A tyrosine sits on a helix of the target, a YafQ family toxin from a Cupriavidus type II toxin-antitoxin system, among hydrophobic and charged neighbours. The binder facing it is a nanobody. All structures and binding effects described here come from computer prediction, not from experiment.

Target sequence: MRMIEPTSQFRRDYKRELKGPYRLALQGQENELSAIIELLACDEALPARCRDHGLGGALRDCRDCHVRPDLLLIYRKPDAGTLQLIRLGSHSELGF

Starting nanobody: QVQLVESGGGLVRTGGSLRLSCAASGSISSLNITKWYRQAPGLQREWIATIDFRGSTEYASSVEGRFTGSRENEETVYLYLNNLEPEDTAVYYCEVTDLLLRETYWGQGTQVTVSS

The two are predicted to dock like this:
């Protein structure tokens, strides 16, 4: 299993989203974020509904997956042992 | 803020059993790791068990085979203490690390006393 490394920006994003419209989806029984991160850390396939895909431009080393239709996790795997969490937020919040 | 409460300690005779619990309150990520420590009077705090977010466990050799950790859910972990000996007398602490926030919390401890 990869080491999970949240960036400082991810931690700020996460704290914001815990107070936002998806807060119940980030904790308790409906917590999809933790399930997705576990799959990524174990190099397991994400469900098709996550629409996992690579990004371009300045983020070409990163991938985007959908925790919910308008809640995105931006992540990267910079080496064989690391899962880096970059951003968490809506399309609008992240500038998409 | 997250607060941790250990419970389940008490007085028990040699050979007895107890179940300790470590319960987190507040907003804690399900991606967390719980460690159990104990501290006897006049001694340094000793690591005894680790329970990760998947429920996988690791034990110190001094307790392996007698103590069993299990995860009930994201917020609650148990430590089952079996075949207790007077040398197990200590204050038992849990430490929880939230992997998404990179934050670590400690409980106040629960006393376990094993009489001969």
């Amino acid at each position: 299993m990869r080491m999970i490394e949240p960036t400082s920006q991810f931690r700020r994003d996460y704290k914001r989203e815990l107070k936002g419209p998806y807060r119940l989806a980030l904790q308790g029984q409906e917590n999809e974020l933790s399930a997705i991160i576990e799959l990524l850390a174990c190099d397991e396939a994400l469900p098709a509904r996550c629409r996992d895909h690579g990004l371009g431009g300045a983020l070409r080393d990163c991938r985007d997956c959908h925790v919910r239709p308008d809640l995105l996790l931006i992540y990267r795997k910079p080496d064989a042992g690391t899962l880096q969490l970059i951003r968490l937020g809506s399309h609008s919040e992240l500038g998409f | 803020q997250v607060q941790l409460v250990e419970s389940g300690g008490g007085l028990v005779r040699t050979g007895g059993s107890l179940r300790l619990s470590c319960a987190a309150s507040g907003s804690i990520s399900s991606l967390n790791i719980t460690k159990w420590y104990r501290q006897a009077p006049g001694l340094q705090r000793e690591w005894i068990a680790t329970i990760d977010f998947r429920g996988s466990t690791e034990y110190a050799s001094s307790v392996e085979g007698r103590f069993t950790g299990s995860r009930e859910n994201e917020e609650t972990v148990y430590l089952y203490l079996n075949n207790l000996e007077p040398e197990d007398t200590a204050v038992y602490y849990c430490e929880v690390t939230d992997l998404l926030l990179r934050e670590t919390y400690w409980g106040q401890g629960t006393q376990v006393t094993v009489s001969s």

Residues are numbered sequentially along each chain, not by an antibody scheme. Every substitution is in the binder, and each mutant is compared with the baseline, the best design up to that point.

Q: The binder's Arg54, in CDR2, rests against Glu38 on a target helix. Is predicted binding gained or reduced with R54G?

A: Reduced, so the baseline stays. Gly54 keeps no lasting contact, although the binder's Arg102 now reaches the target's Arg11. Glycine probably gives up both the reach and the positive charge that suit a glutamate.

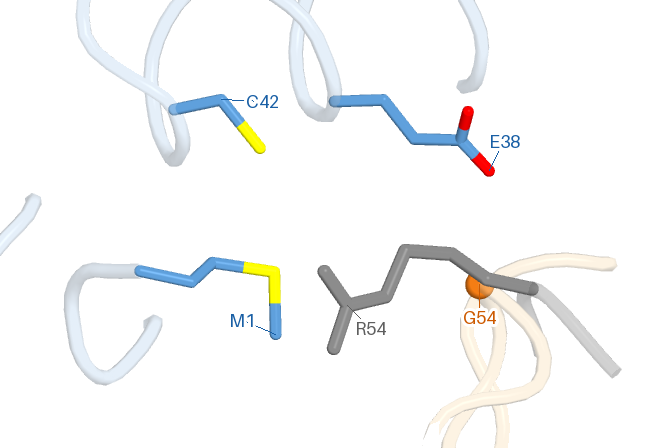
R54G near the target's Met1, Glu38 and Cys42, with the old side chain gray, the new one orange and target residues blue. Only one of the repeated predictions is pictured each time, with dashes for its possible hydrogen bonds; the text counts only contacts that most of the models share.

Q: In CDR3, Leu99 only grazes the target's Pro6. True or false: L99I weakens predicted binding.

A: False, it strengthens it, and Ile99 is carried forward. It lies against Ile4 on a target strand, while the binder's Phe53, Arg54 and Arg102 gain contacts with the target's Ile4, Met1 and Arg11, respectively. Branching closer to the backbone may fit this hydrophobic spot better and settle the neighbouring side chains.

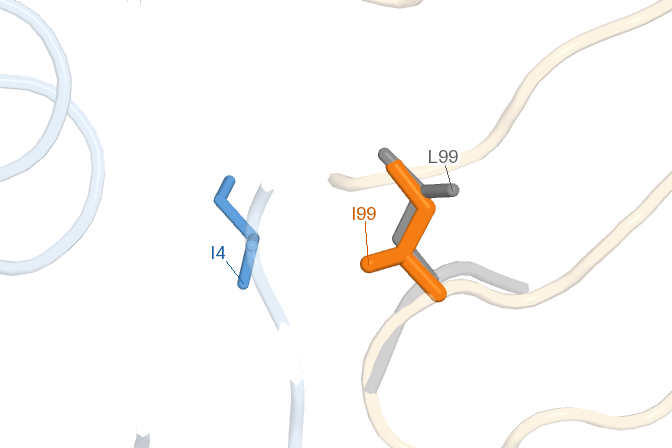
L99I beside the target's Ile4.

Q: Leu100, also in CDR3, nestles against the target's helical Phe10, Tyr14 and Ile37. Would L100Y make the binder better?

A: Probably not; the prediction is far worse. Tyr100 keeps those partners, adds the target's Leu33 and Leu85, and hydrogen-bonds to its Ser34, but the binder's Glu103 loses a salt bridge to the target's Lys15. The larger ring may shift the loop, outweighing its extra contacts.

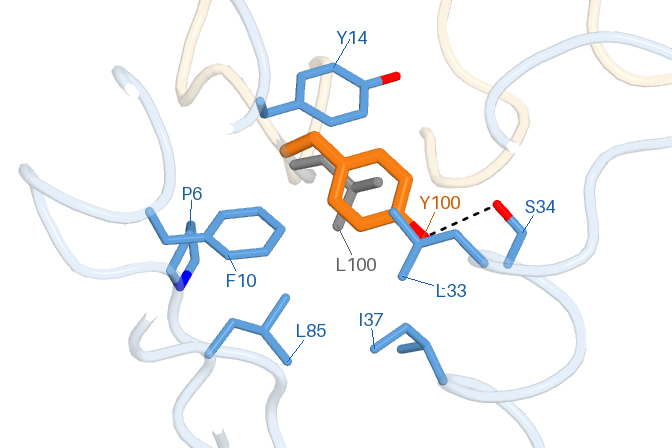
L100Y among the target's Phe10, Tyr14, Leu33, Ser34, Ile37 and Leu85.

Q: Ser30 in CDR1 hydrogen-bonds to the target's Ser34, and Arg102 in CDR3 lies against its Pro6 and Arg11. Is predicted binding gained or reduced with S30A and R102Q?

A: Gained, and both join the baseline. Ala30 merely brushes the target's Asn31 and Ser34, while Gln102 keeps both partners and adds a hydrogen bond to Arg11. Removing a positive charge beside an arginine plausibly helps, but the credit cannot be split between the substitutions.

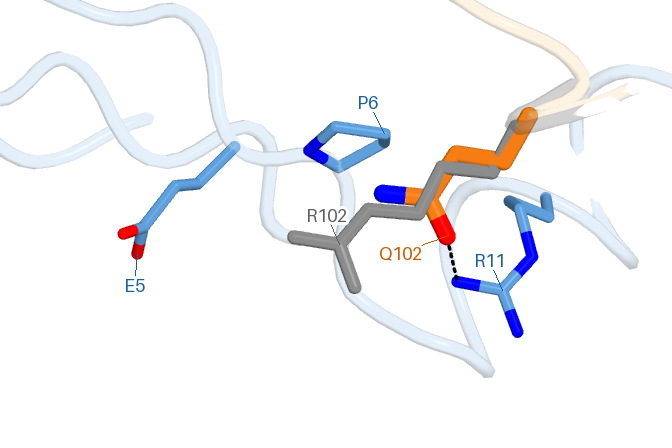
R102Q near the target's Glu5, Pro6 and Arg11.

Q: Leu31 in CDR1 contacts the target's Ser34 and Ile37, and Leu100 its Phe10, Tyr14 and Ile37. True or false: L31H with L100F weakens predicted binding.

A: True, greatly, and neither is kept. His31 hydrogen-bonds to the target's Ser34 but loses Ile37, while Phe100 keeps its partners and adds the target's Leu85. Lost hydrophobic contact at 31, an oversized ring at 100, or both could be responsible.

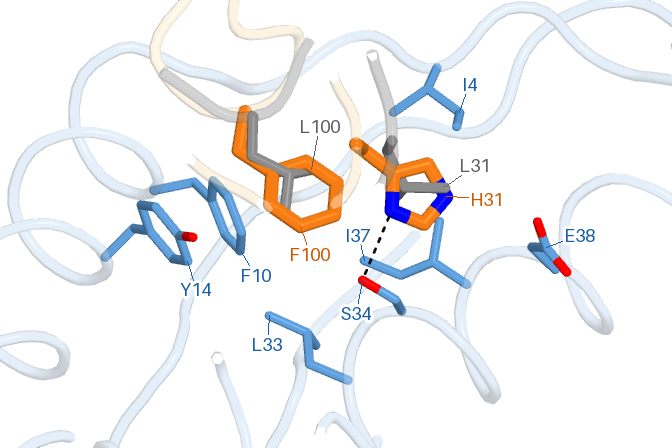
L31H and L100F near the target's Phe10, Tyr14, Ser34 and Ile37.

Q: Leu100 still occupies the target's Phe10, Tyr14 and Ile37 patch. Would L100N make the binder better?

A: Probably not; it is predicted to be far worse. The mutant cannot be placed reliably on the target, so its contacts are unknown. Asparagine is near leucine in size but polar, which suggests that this patch needs hydrophobicity as well as fit.

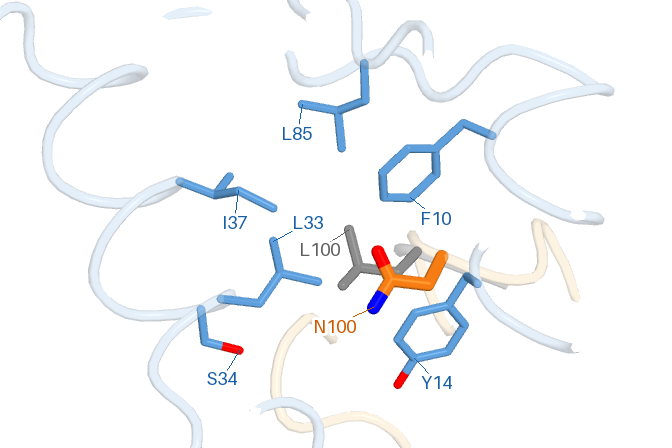
L100N beside the target's Phe10, Tyr14 and Ile37.

Q: Leu31 touches the target's Ser34 and Ile37, while Arg54 touches its Met1 and now forms a salt bridge with Glu38. Is predicted binding gained or reduced with L31I and R54F?

A: Sharply reduced, so the baseline holds. Ile31 keeps only the target's Ser34. Phe54 contacts the target's Met1, Glu38 and Cys42 but cannot form a salt bridge, and the binder's Phe53 loses Glu38. Either substitution could account for the drop.

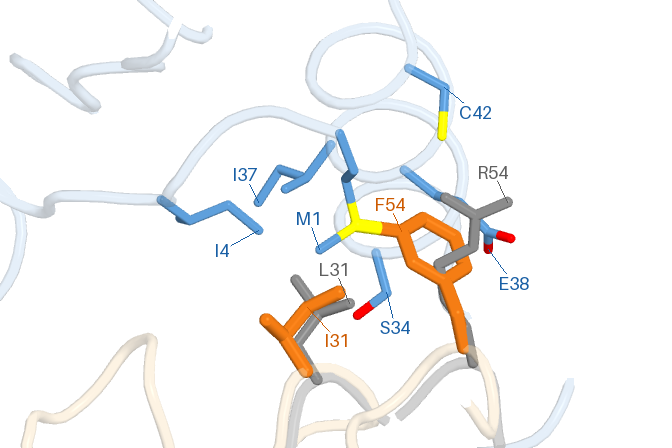
L31I and R54F near the target's Met1, Ser34, Ile37, Glu38 and Cys42.

Q: Gln102 lies against the target's Pro6 and Arg11, hydrogen-bonding to the latter. True or false: Q102S weakens predicted binding.

A: False; it hardly shifts, and the baseline keeps glutamine. Ser102 still touches the target's Arg11, without the hydrogen bond or the Pro6 contact. Those interactions therefore seem dispensable, and a neutral polar side chain may be enough.

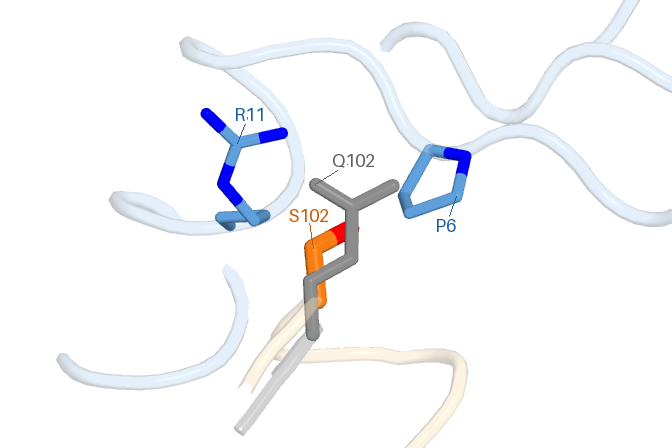
Q102S beside the target's Pro6 and Arg11.

Q: Leu31 rests on the target's Ser34 and Ile37, and Glu103 in CDR3 now only skims its Lys15. Would L31N with E103D make the binder better?

A: Probably not; the prediction is much worse. The binder's Asn31 hydrogen-bonds to the target's Ser34 but loses Ile37, and the shorter Asp103 has no stable partner. As with histidine, a polar bond may be a poor trade for hydrophobic contact, though the paired change leaves this unproven.

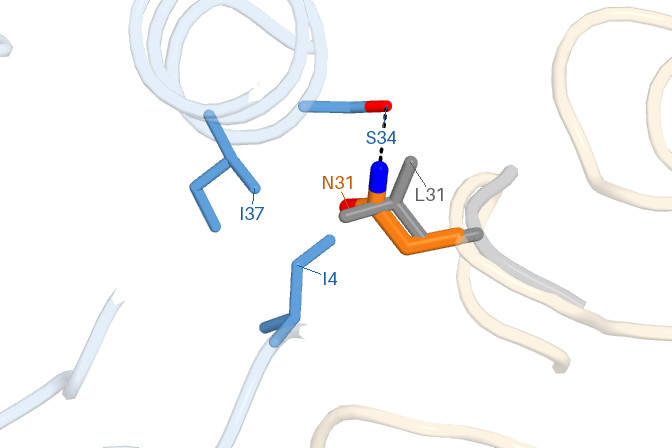
L31N near the target's Ile4, Ser34 and Ile37.

Q: Ser29 in CDR1 makes only glancing contact with the target's Tyr14 and Ser34. Is predicted binding gained or reduced with S29G?

A: Gained, and Gly29 enters the baseline. It makes no consistent contact with the target, so contacts do not explain the gain. Glycine may let the loop adopt a more comfortable shape.

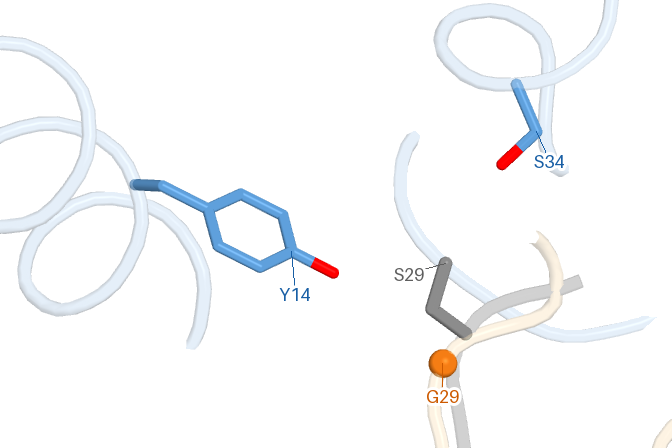
S29G near the target's Tyr14 and Ser34.

Q: Arg54 touches the target's Met1 and pairs with the charge of its Glu38. True or false: R54Y weakens predicted binding.

A: True, so arginine stays. Tyr54 contacts the target's Met1 and Cys42 and hydrogen-bonds to its Glu38 backbone, while the binder's Leu31 also reaches Glu38. These additions apparently cannot replace the charge pairing, which glycine and phenylalanine also lack.

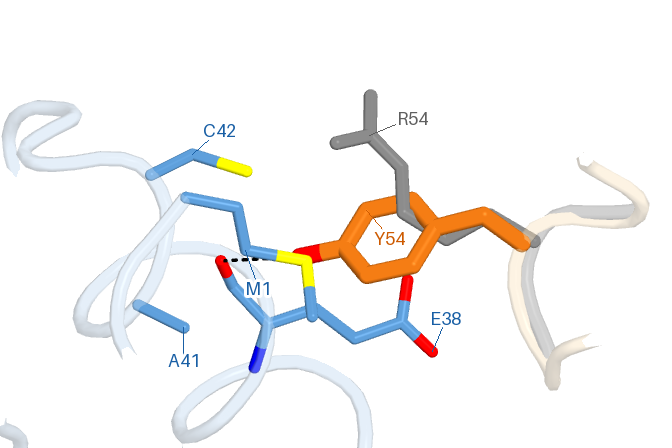
R54Y among the target's Met1, Glu38, Ala41 and Cys42.

Q: Leu31 sits against the target's Ser34 and Ile37. Would L31W make the binder better?

A: Probably not; it is modelled as far worse. Trp31 spreads over the target's Met1, Ile4, Ser34, Ile37 and Glu38 and hydrogen-bonds to Ser34. However, the binder's Phe53 and Ile99 both lose Ile4, and Phe53 loses Glu38 too. The bulky ring seems to crowd out its own neighbours.

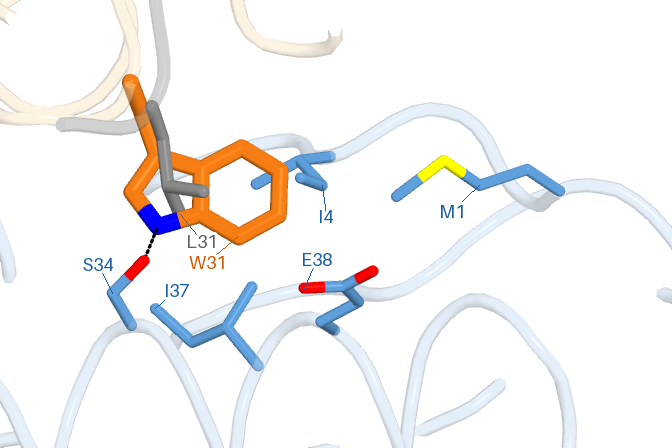
L31W among the target's Met1, Ile4, Ser34, Ile37 and Glu38.

Q: Leu31 contacts the target's Ser34 and Ile37, and Ile99 its Ile4. Is predicted binding gained or reduced with L31K and I99L?

A: Heavily reduced, and both are dropped. No trustworthy bound arrangement emerges. Returning to Leu99 undoes an earlier gain, and lysine would bring a charge up to the target's hydrophobic Ile37, so both may contribute.

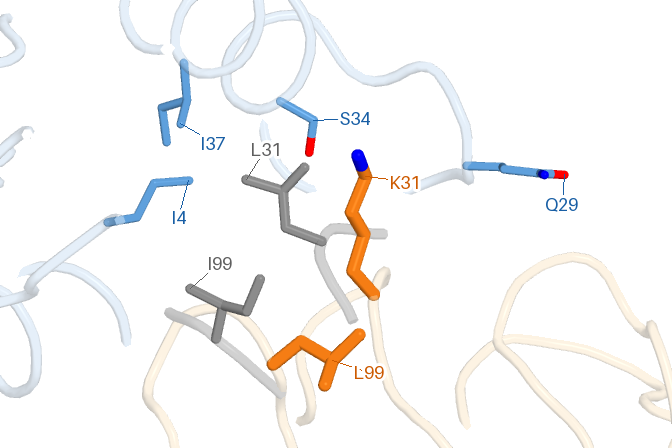
L31K and I99L near the target's Ile4, Ser34 and Ile37.

Q: Phe53 in CDR2 covers the target's Met1, Ile4 and Glu38. True or false: F53L weakens predicted binding.

A: True, and phenylalanine remains. Leu53 keeps the target's Met1 and Glu38 but loses Ile4, while the binder's Leu31 picks up Glu38. The smaller side chain is probably too short to span the patch.

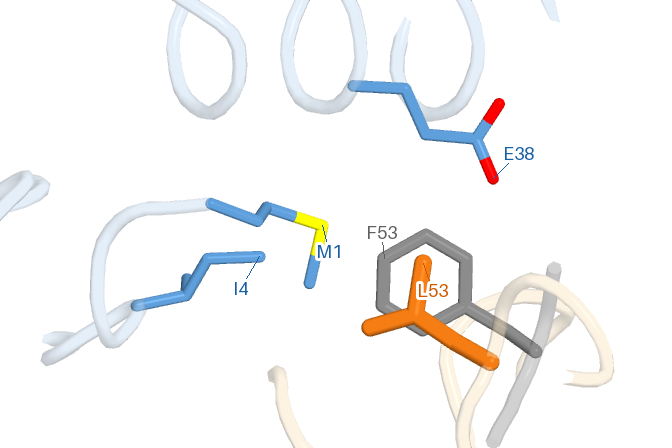
F53L beside the target's Met1, Ile4 and Glu38.

Q: Leu31 and Leu100 share the target's Ile37, with Leu31 also touching its Ser34 and Leu100 its Phe10 and Tyr14. Would L31F with L100D make the binder better?

A: Probably not; the prediction is far worse, and the mutant's position on the target is uncertain. Aspartate would put a charge where even neutral asparagine fares badly, and phenylalanine might crowd position 31, but their effects cannot be separated.

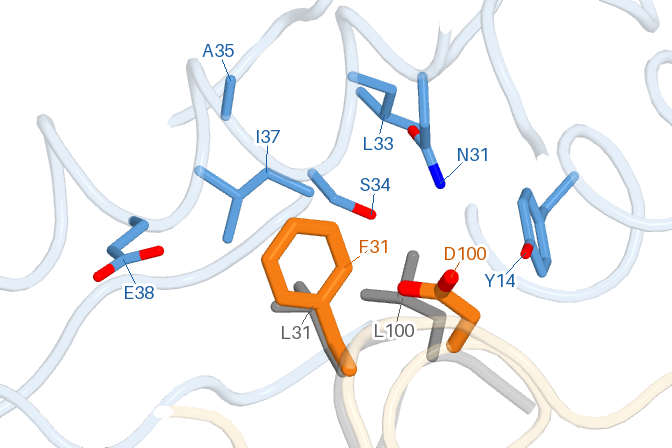
L31F and L100D, with the mutant laid onto the baseline's pose, near the target's Tyr14, Ser34 and Ile37.

Q: Leu31 meets the target's Ser34 and Ile37, while Gln102 touches its Pro6 and hydrogen-bonds to its Arg11. Is predicted binding gained or reduced with L31M and Q102L?

A: Reduced, so neither is adopted. Met31 and Leu102 keep the same partners, but the hydrogen bond disappears. Serine at 102 loses that bond harmlessly, so the cause may instead be methionine's flexibility or a greasy side chain beside the target's charged Arg11.

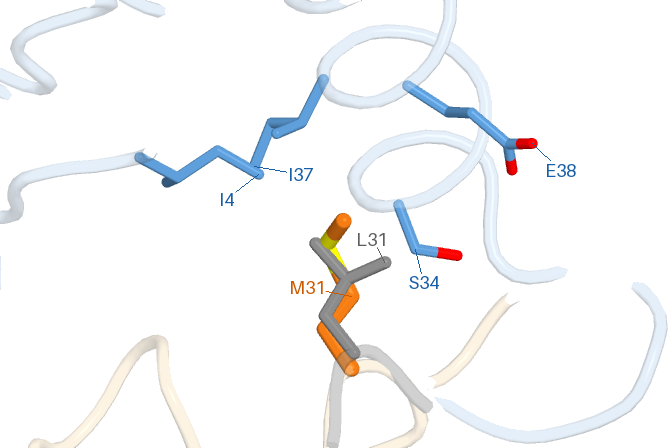
L31M near the target's Ile4, Ser34, Ile37 and Glu38.

The best design overall carries S29G, S30A, L99I and R102Q. It is predicted to bind far better than the starting nanobody, with a confidently modelled interface.

Final nanobody: QVQLVESGGGLVRTGGSLRLSCAASGSIGALNITKWYRQAPGLQREWIATIDFRGSTEYASSVEGRFTGSRENEETVYLYLNNLEPEDTAVYYCEVTDILLQETYWGQGTQVTVSS

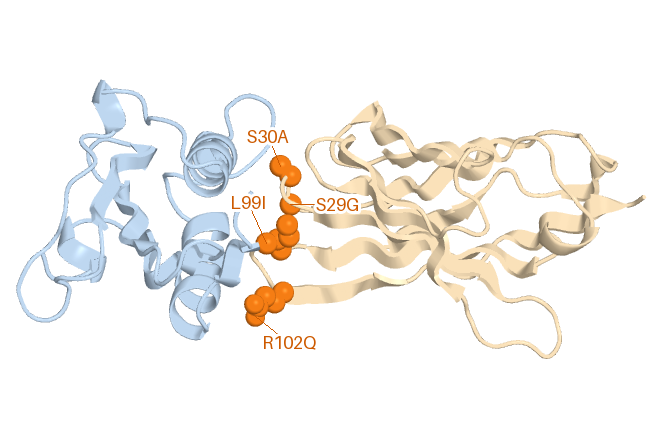
The final complex, with the target pale blue, the binder pale orange and the side chains that differ from the start as orange spheres.

The predictions favor a closely fitted hydrophobic core. The binder's Leu100 suits the target's Phe10, Tyr14 and Ile37, and its Leu31 suits Ser34 and Ile37. Every mutant replacing either leucine fares worse, although many carry a second substitution. The target's Ile4 is best served by isoleucine at binder position 99 and an aromatic ring at 53. The binder's Leu101, never varied, contacts the target's Tyr14 and Lys15.

Around this core, the predictions favor arginine at binder position 54 to pair with the target's Glu38, a neutral polar residue at 102 beside its Arg11, and glycine at 29, with alanine acceptable at 30. They argue against bulky rings or polar groups at 31 and 100, against losing the charge at 54, and against adding contacts that displace neighbouring side chains.